A helical minibinder against the repressor RspR

The starting design is a 70-residue minibinder that lays its first and third helices against a helical face of RspR, an HTH-type transcriptional repressor from Pseudomonadota. All structures and binding effects described here are computed rather than measured, and may be mistaken.

Target sequence: MDSTNSGTTNGTMASAGPINRPSLHEEIVERLRNMIFDGELIAGDRVPERELCHRFDISRTPLREALKVIASEGLITLLPNRGARVSQLTIQDIDEVFPVMGALDALSGELACARITDVQIAEIKALHYQMALHHTRGERSEYFRLNQEIHERILKAAGNRTLATVFRGLSGRIRRARYMANISQARWNQAMGEHEQILDSLIARDGPRLGMLLKDHLTNKRAAVKDAICSTSQSAFEHVV

Starting binder sequence: MDDLIEHFRYIFKRLTGVDADGIELDNIKDALDFAKRYFRDNGGNPLDVLILISVFKKFKKKDDLFDKLR

This is the structural model for those sequences.
């Protein structure tokens, strides 16, 4: 059996170094994430592992390894009897997680202002202006990716590993809610304005103000996510009628 | 393209406090060249030029926009 089963260049590059392409594992993980985010794998339902094996043309072993990664991200729950269920984000989860994240985010903003360098601020400014362009263009996926990067940079600048570990765990649990909740255009416009104030406070190194703005931003997001969940349920009723 | 130029004008005003509305800018290359000249002639934070380049670097390669029209 040849030791190199994959290879875009396997027919022509016998002496070439390693091929820089995603592994099978990484590809399966990415596909699973997208199916969950797009709603093809329905929240609360069992993961249809046999169907996925057929669809991806893979055995159970690589699928199970990918599901472990997805479970570590909070997107599924592994079940005791060799199953998995797509995680369901409840109103109770939102009400429990957001206030804790708000307090942690406020602290991260205060600490970051004391420590962040001019170069780090410039990098965040560049990300912010890229995010603003995607907002203007209606490109939600790219907007939320850059938004997450900005918050991660502020969190890292706070220089507290314990804070970062706890915040990242909580943030992972609600990340799909921010992406999948179909936040209204009005709330999206408001959130962009909040990010402008957050940036201004970071530039001014006003720790107390940045902390308050980050906390208030999460409070507003909590309300909007809950409204989006309720609107989705109302739309389901209207569809039946 | 014109949303990119409008976005450049927005950022330029945020960085400098100066409106670029009266300057004719046909593409991102012209806009970045204008910004480089402005900061060279008027001073300011050298990181601001890097910010503009970073934001628009992706779109310099796509001035034709052929890939975006598919």
């Amino acid at each position: 059996m040849d030791s190199t089963n994959s290879g875009t260049t396997n027919g022509t590059m016998a002496s070439a170094g390693p091929i820089n392409r995603p592994s099978l594992h990484e590809e399966i993980v990415e596909r699973l994430r997208n199916m969950i985010f797009d709603g093809e794998l329905i929240a609360g339902d069992r993961v249809p592992e046999r169907e996925l094996c057929h669809r991806f043309d893979i055995s159970r072993t690589p699928l199970r390894e990918a599901l472990k990664v997805i479970a570590s991200e909070g997107l599924i729950t592994l079940l005791p009897n060799r199953g998995a269920r797509v995680s369901q984000l409840t109103i109770q989860d939102i009400d429990e997680v957001f206030p804790v994240m708000g307090a942690l985010d406020a602290l991260s903003g205060e600490l970051a202002c004391a420590r962040i360098t001019d170069v780090q601020i410039a990098e965040i400014k560049a990300l912010h202006y890229q995010m603003a362009l995607h907002h203007t263009r209606g490109e939600r996926s790219e907007y939320f990716r850059l938004n997450q990067e900005i918050h991660e940079r502020i969190l890292k600048a706070a220089g507290n590993r314990t804070l970062a570990t706890v915040f990242r765990g909580l943030s992972g649990r609600i990340r799909r809610a921010r992406y999948m909740a179909n936040i209204s255009q009005a709330r999206w416009n408001q959130a962009m304005g909040e990010h402008e104030q957050i940036l201004d406070s970071l530039i001014a190194r006003d720790g107390p103000r940045l902390g308050m703005l980050l906390k208030d931003h999460l409070t507003n997001k909590r309300a909007a996510v809950k409204d989006a969940i309720c609107s989705t349920s109302q739309s389901a009723f209207e569809h039946v009628v | 393209m014109d949303d990119l130029i409008e976005h450049f004008r927005y950022i330029f005003k945020r960085l400098t406090g100066v409106d670029a509305d009266g300057i004719e800018l046909d593409n991102i290359k012209d806009a970045l060249d204008f910004a480089k000249r402005y900061f060279r002639d008027n001073g300011g934070n050298p990181l601001d030029v890097l910010i503009l380049i970073s934001v628009f670097k992706k779109f310099k390669k796509k001035d034709d926009l052929f890939d975006k029209l598919r």

The binder's first helix lies along target Tyr129, Ala132 and Leu133, with salt bridges from binder Asp3 to target Arg137 and from binder Arg14 to target Asp200. Its third helix follows the target from Asp118 to Leu133, mostly through nonpolar side chains, while binder Asp48 pairs with target Lys125. Each round mutates the working design, the best so far, and is judged against it.

The first round makes Tyr10→Phe in the binder's first helix. The tyrosine packs on target Tyr129 and hydrogen bonds to target Glu196. The mutant is predicted to bind worse and is set aside. Phenylalanine makes no lasting contact with the target, and binder Lys58 ends up near the like-charged target Arg145. The missing hydroxyl probably matters both for the hydrogen bond and for holding the ring in place.

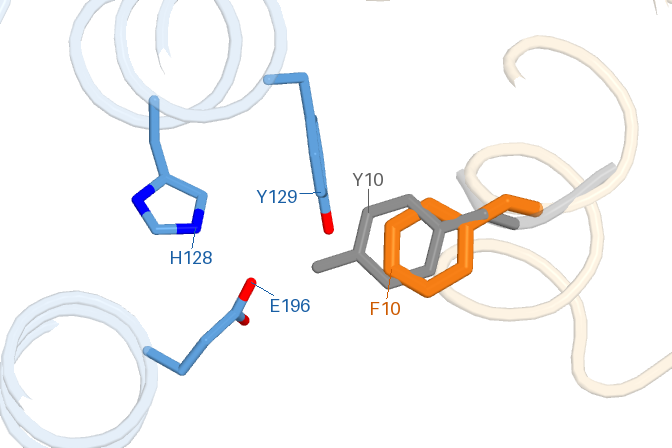
Tyr10→Phe beside target His128, Tyr129 and Glu196, with the old side chain in gray, the new one in orange and target residues in blue. These views use one predicted model apiece and draw its polar contacts as dashes; some don't hold up in repeat predictions, and the text doesn't count them.

Ile11→Val shortens a neighboring side chain that also rests on target Tyr129. This version is predicted to bind better and becomes the working design. Valine keeps the contact, while binder Ile51 no longer packs on that tyrosine. A smaller group may let the helices settle more comfortably around the ring, though the contacts alone do not explain the gain.

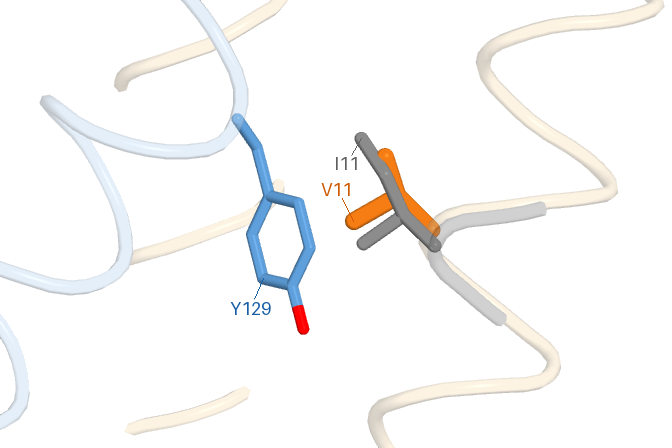
Ile11→Val beside target Tyr129.

Next comes His7→Met. In the binder's first helix, this histidine hydrogen bonds to the backbone of target Tyr129 and packs on Ala132 and Leu133. Predicted binding is far worse, and the mutation is dropped. No reliable bound arrangement emerges, so there are no new contacts to read. Methionine has no side-chain hydrogen bond donor, which may leave the binder without an anchor.

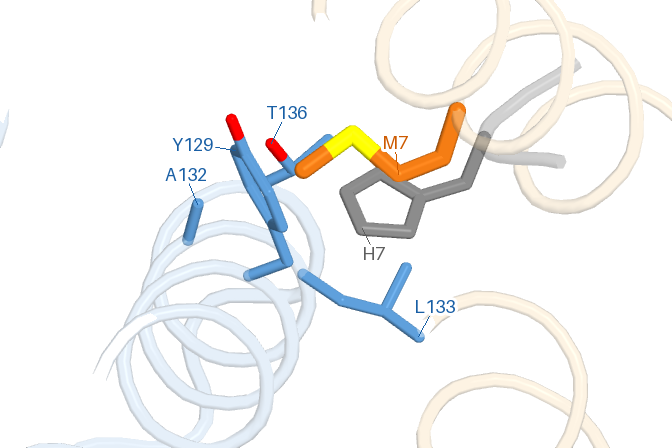
His7→Met near target Tyr129, Ala132, Leu133 and Thr136.

His7→Leu puts a branched hydrocarbon in place of the same hydrogen-bonding ring. It too is predicted to bind far worse, so histidine stays. Again the model cannot place the binder with confidence. Leucine would ordinarily suit neighbors like alanine and leucine, suggesting that nonpolar packing alone is insufficient here.

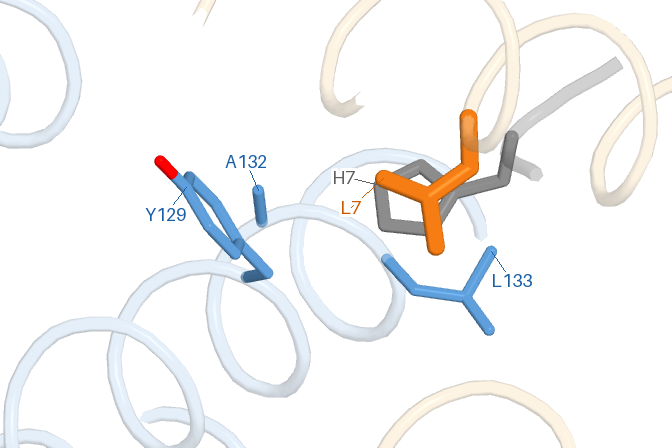
His7→Leu near target Tyr129, Ala132 and Leu133.

In the binder's third helix, Leu47→Glu replaces a residue that lies against target Asp118, Val119 and Ala122. The result is predicted to bind worse and is not kept. Glutamate retains only the contact with Ala122. Its carboxylate is probably a poor partner for both the nonpolar valine and the negatively charged aspartate.

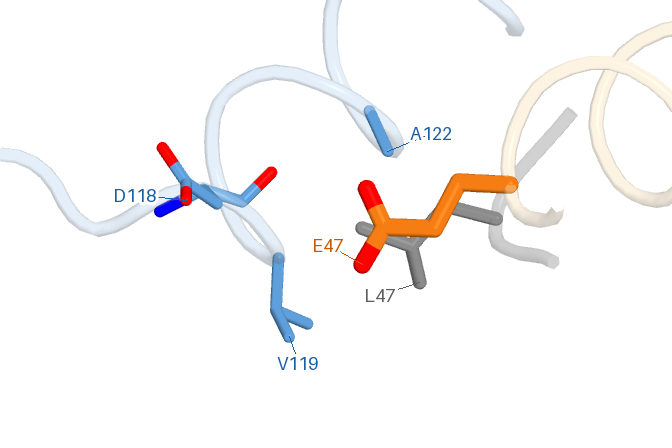
Leu47→Glu beside target Asp118, Val119 and Ala122.

One helical turn along, Ile51→Leu moves the branch point of a side chain touching target Ala122, Lys125 and Ala126. Predicted binding is about the same, and the working design keeps isoleucine. Leucine trades Ala122 for Tyr129. Binder Arg14 and Lys58 gain hydrogen bonds to target Tyr129 and Gln130 respectively, but binder Leu4 leaves target Leu133 and binder Val55 leaves Tyr129. The gains and losses appear to cancel.

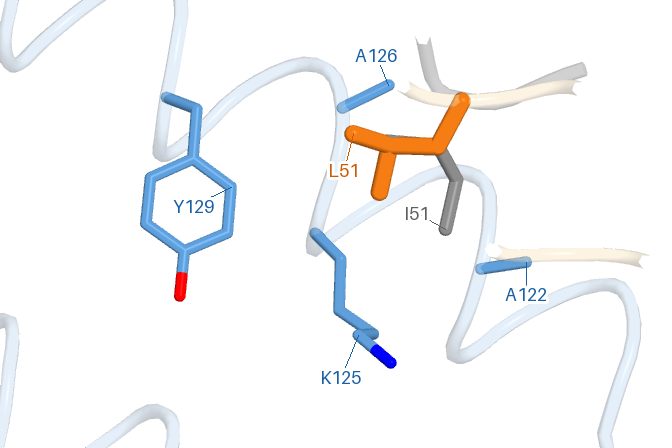
Ile51→Leu among target Ala122, Lys125, Ala126 and Tyr129.

Leu47→Trp offers a large aromatic ring to the patch that leucine covers at target Asp118, Val119 and Ala122. This mutant is predicted to bind worse, and leucine remains. Tryptophan touches Val119 and Ala122 but, like glutamate, loses Asp118. The patch seems to need the right shape as well as a nonpolar partner.

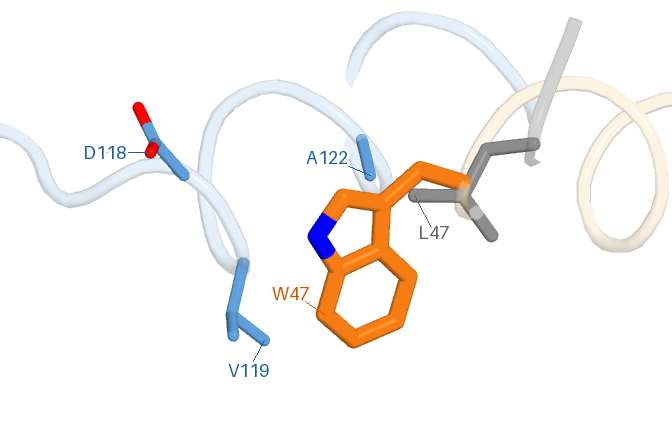
Leu47→Trp beside target Asp118, Val119 and Ala122.

Back in the first helix, Leu15→Phe enlarges a binder residue that only grazes target Lys125 and Tyr129. It is predicted to bind worse and is discarded. The ring does pack on both residues, but binder Leu47 loses target Val119, and binder Lys58 approaches the positive charge of target Arg145. The extra bulk may shift the binder, so that closer contact here costs fit elsewhere.

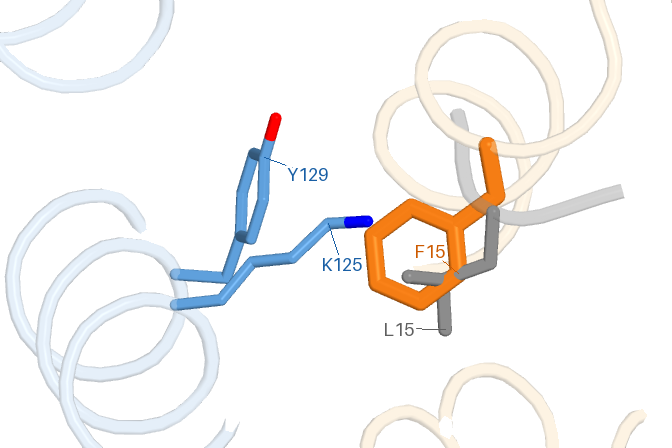
Leu15→Phe beside target Lys125 and Tyr129.

Asp3→Ala removes the carboxylate near the binder's amino terminus that forms a salt bridge with target Arg137. The change is predicted to weaken binding, so aspartate is retained. Alanine has no consistent target contact. A new hydrogen bond from binder Ser54 to target Gln130 apparently cannot make up for the lost charge pair.

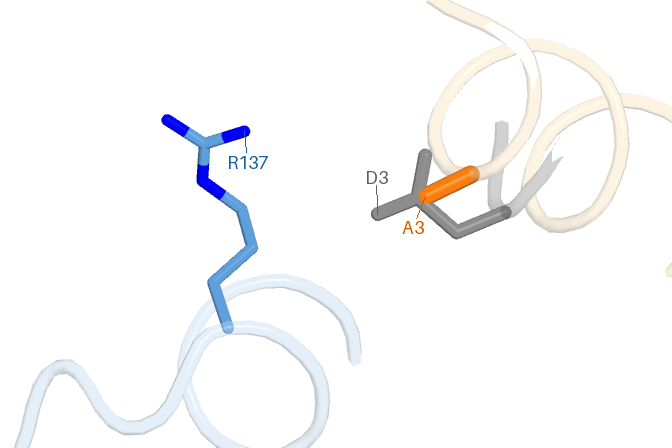
Asp3→Ala near target Arg137.

Ser54→Val alters a third-helix residue that just brushes target Ala126 and Gln130. The prediction is essentially unchanged, and the mutation is not carried forward. Valine packs on Ala126, but this small nonpolar contact seems to add little.

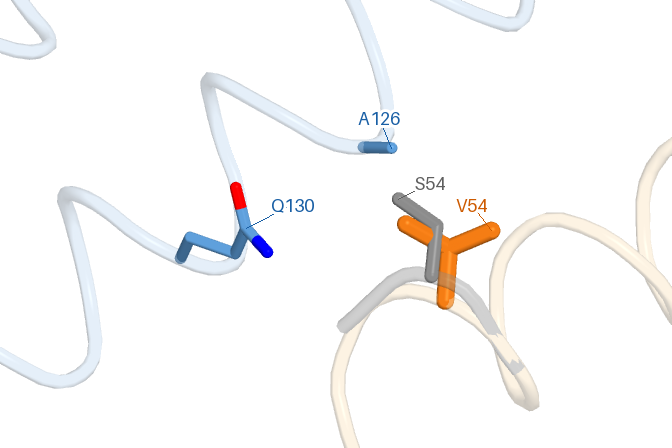
Ser54→Val beside target Ala126 and Gln130.

With Val11→Phe, an aromatic ring replaces the binder valine resting on target Tyr129. The mutant is predicted to bind far worse, and valine stays. The model finds no dependable placement for the binder. Since valine also outperforms isoleucine, the likely explanation is that space beside the tyrosine is tight.

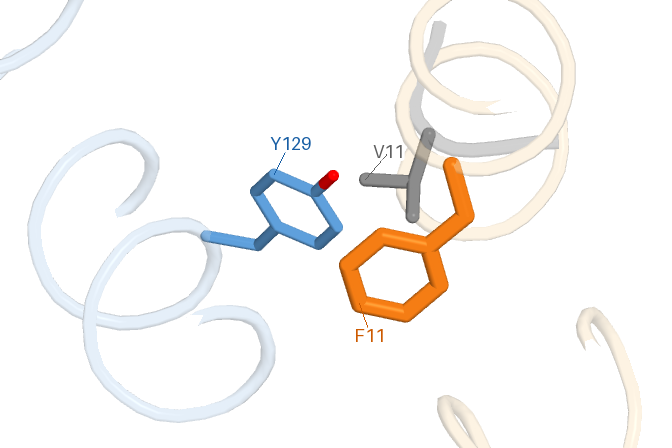
Val11→Phe near target Tyr129.

Ile51→Val trims the binder side chain lying on target Ala122, Lys125 and Ala126. The shorter version is predicted to bind better and becomes the working design, now with valine at both 11 and 51. It keeps the same partners, while binder Arg14 gains a hydrogen bond to target Tyr129 and binder Ser54 gains a backbone hydrogen bond with target Gln130. Being smaller than either isoleucine or leucine, valine may allow the helix to seat more closely over the alanines.

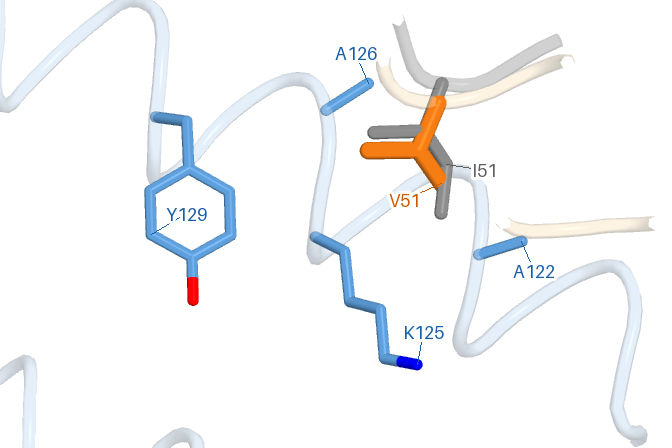
Ile51→Val among target Ala122, Lys125, Ala126 and Tyr129.

In this working design, binder Leu15 packs on target Lys125, and the next mutation is Leu15→Trp. Binding is predicted to be far worse, so it is not adopted. Tryptophan packs on Lys125 and Tyr129 and hydrogen bonds to the latter, and binder Arg14 gains a salt bridge with target Glu196. However, binder Leu4 loses target Leu133, and Ser54 loses its bond with target Gln130. As with phenylalanine, a large ring probably disturbs the overall seating, however attractive its own contacts look.

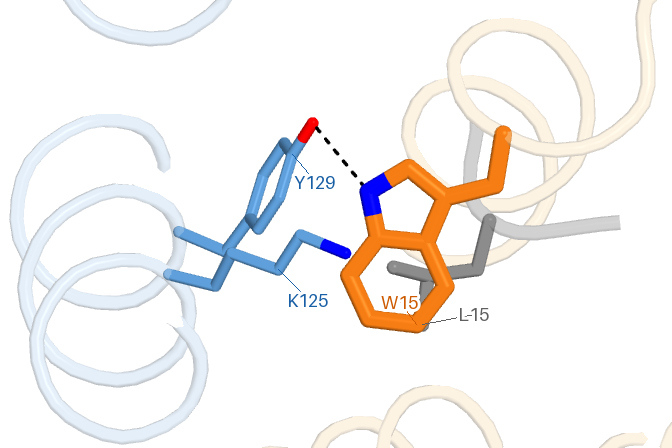
Leu15→Trp beside target Lys125 and Tyr129.

His7→Trp substitutes a larger ring for the binder histidine that bonds to the target Tyr129 backbone and touches Ala132 and Leu133. This design is predicted to bind far worse and is set aside. Tryptophan packs on Ala132, Leu133 and Thr136 but misses the backbone hydrogen bond, despite having a donor of its own. Binder Leu4 also loses Leu133, and Arg14 its hydrogen bond to Tyr129. Together with methionine and leucine, this suggests that the site needs a donor of histidine's size and geometry.

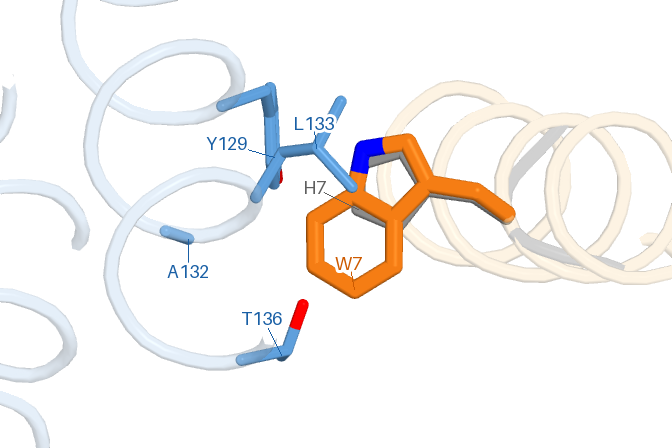
His7→Trp near target Tyr129, Ala132, Leu133 and Thr136, with the old binder laid onto the new pose.

Tyr10→Ala strips away the binder ring that packs on target Tyr129 and bonds to Glu196. The mutant is predicted to bind worse, and tyrosine is kept. Alanine makes no stable target contact. Binder Arg14 pairs with Glu196 but gives up its hydrogen bond to Tyr129, and binder Val51 now packs on that tyrosine. Both replacements at position 10 lack the hydroxyl, which points to it as the important feature.

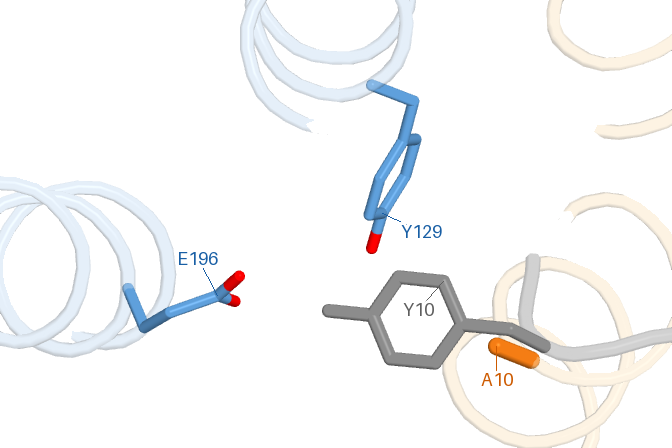
Tyr10→Ala near target Tyr129 and Glu196.

The best design overall carries Ile11→Val + Ile51→Val. It is predicted to bind far better than the starting design, with a confidently modelled interface.

Final binder sequence: MDDLIEHFRYVFKRLTGVDADGIELDNIKDALDFAKRYFRDNGGNPLDVLVLISVFKKFKKKDDLFDKLR

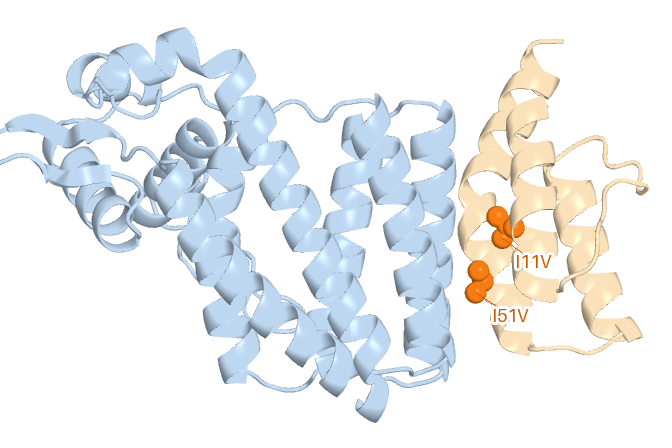
The whole final complex, with the target in pale blue, the binder in pale orange and the side chains changed from the start as orange spheres.

The predictions favor a binder that fits closely around target Tyr129, with precisely placed polar groups. Binder position 7 is best served by histidine bonding to that residue's backbone, position 10 by tyrosine reaching target Glu196, and position 3 by an acidic side chain facing target Arg137. The salt bridges from binder Arg14 to target Asp200 and from binder Asp48 to target Lys125 persist, as does the packing of binder Leu4, Val55 and Phe59, though none was tested by mutation.

For nonpolar contacts, the predictions favor modest size: valine at binder positions 11 and 51, and leucine at 15 and 47. They disfavor aromatic rings at 11, 15 and 47, a negative charge facing target Asp118, and added packing that comes at the expense of the hydrogen bond at position 7.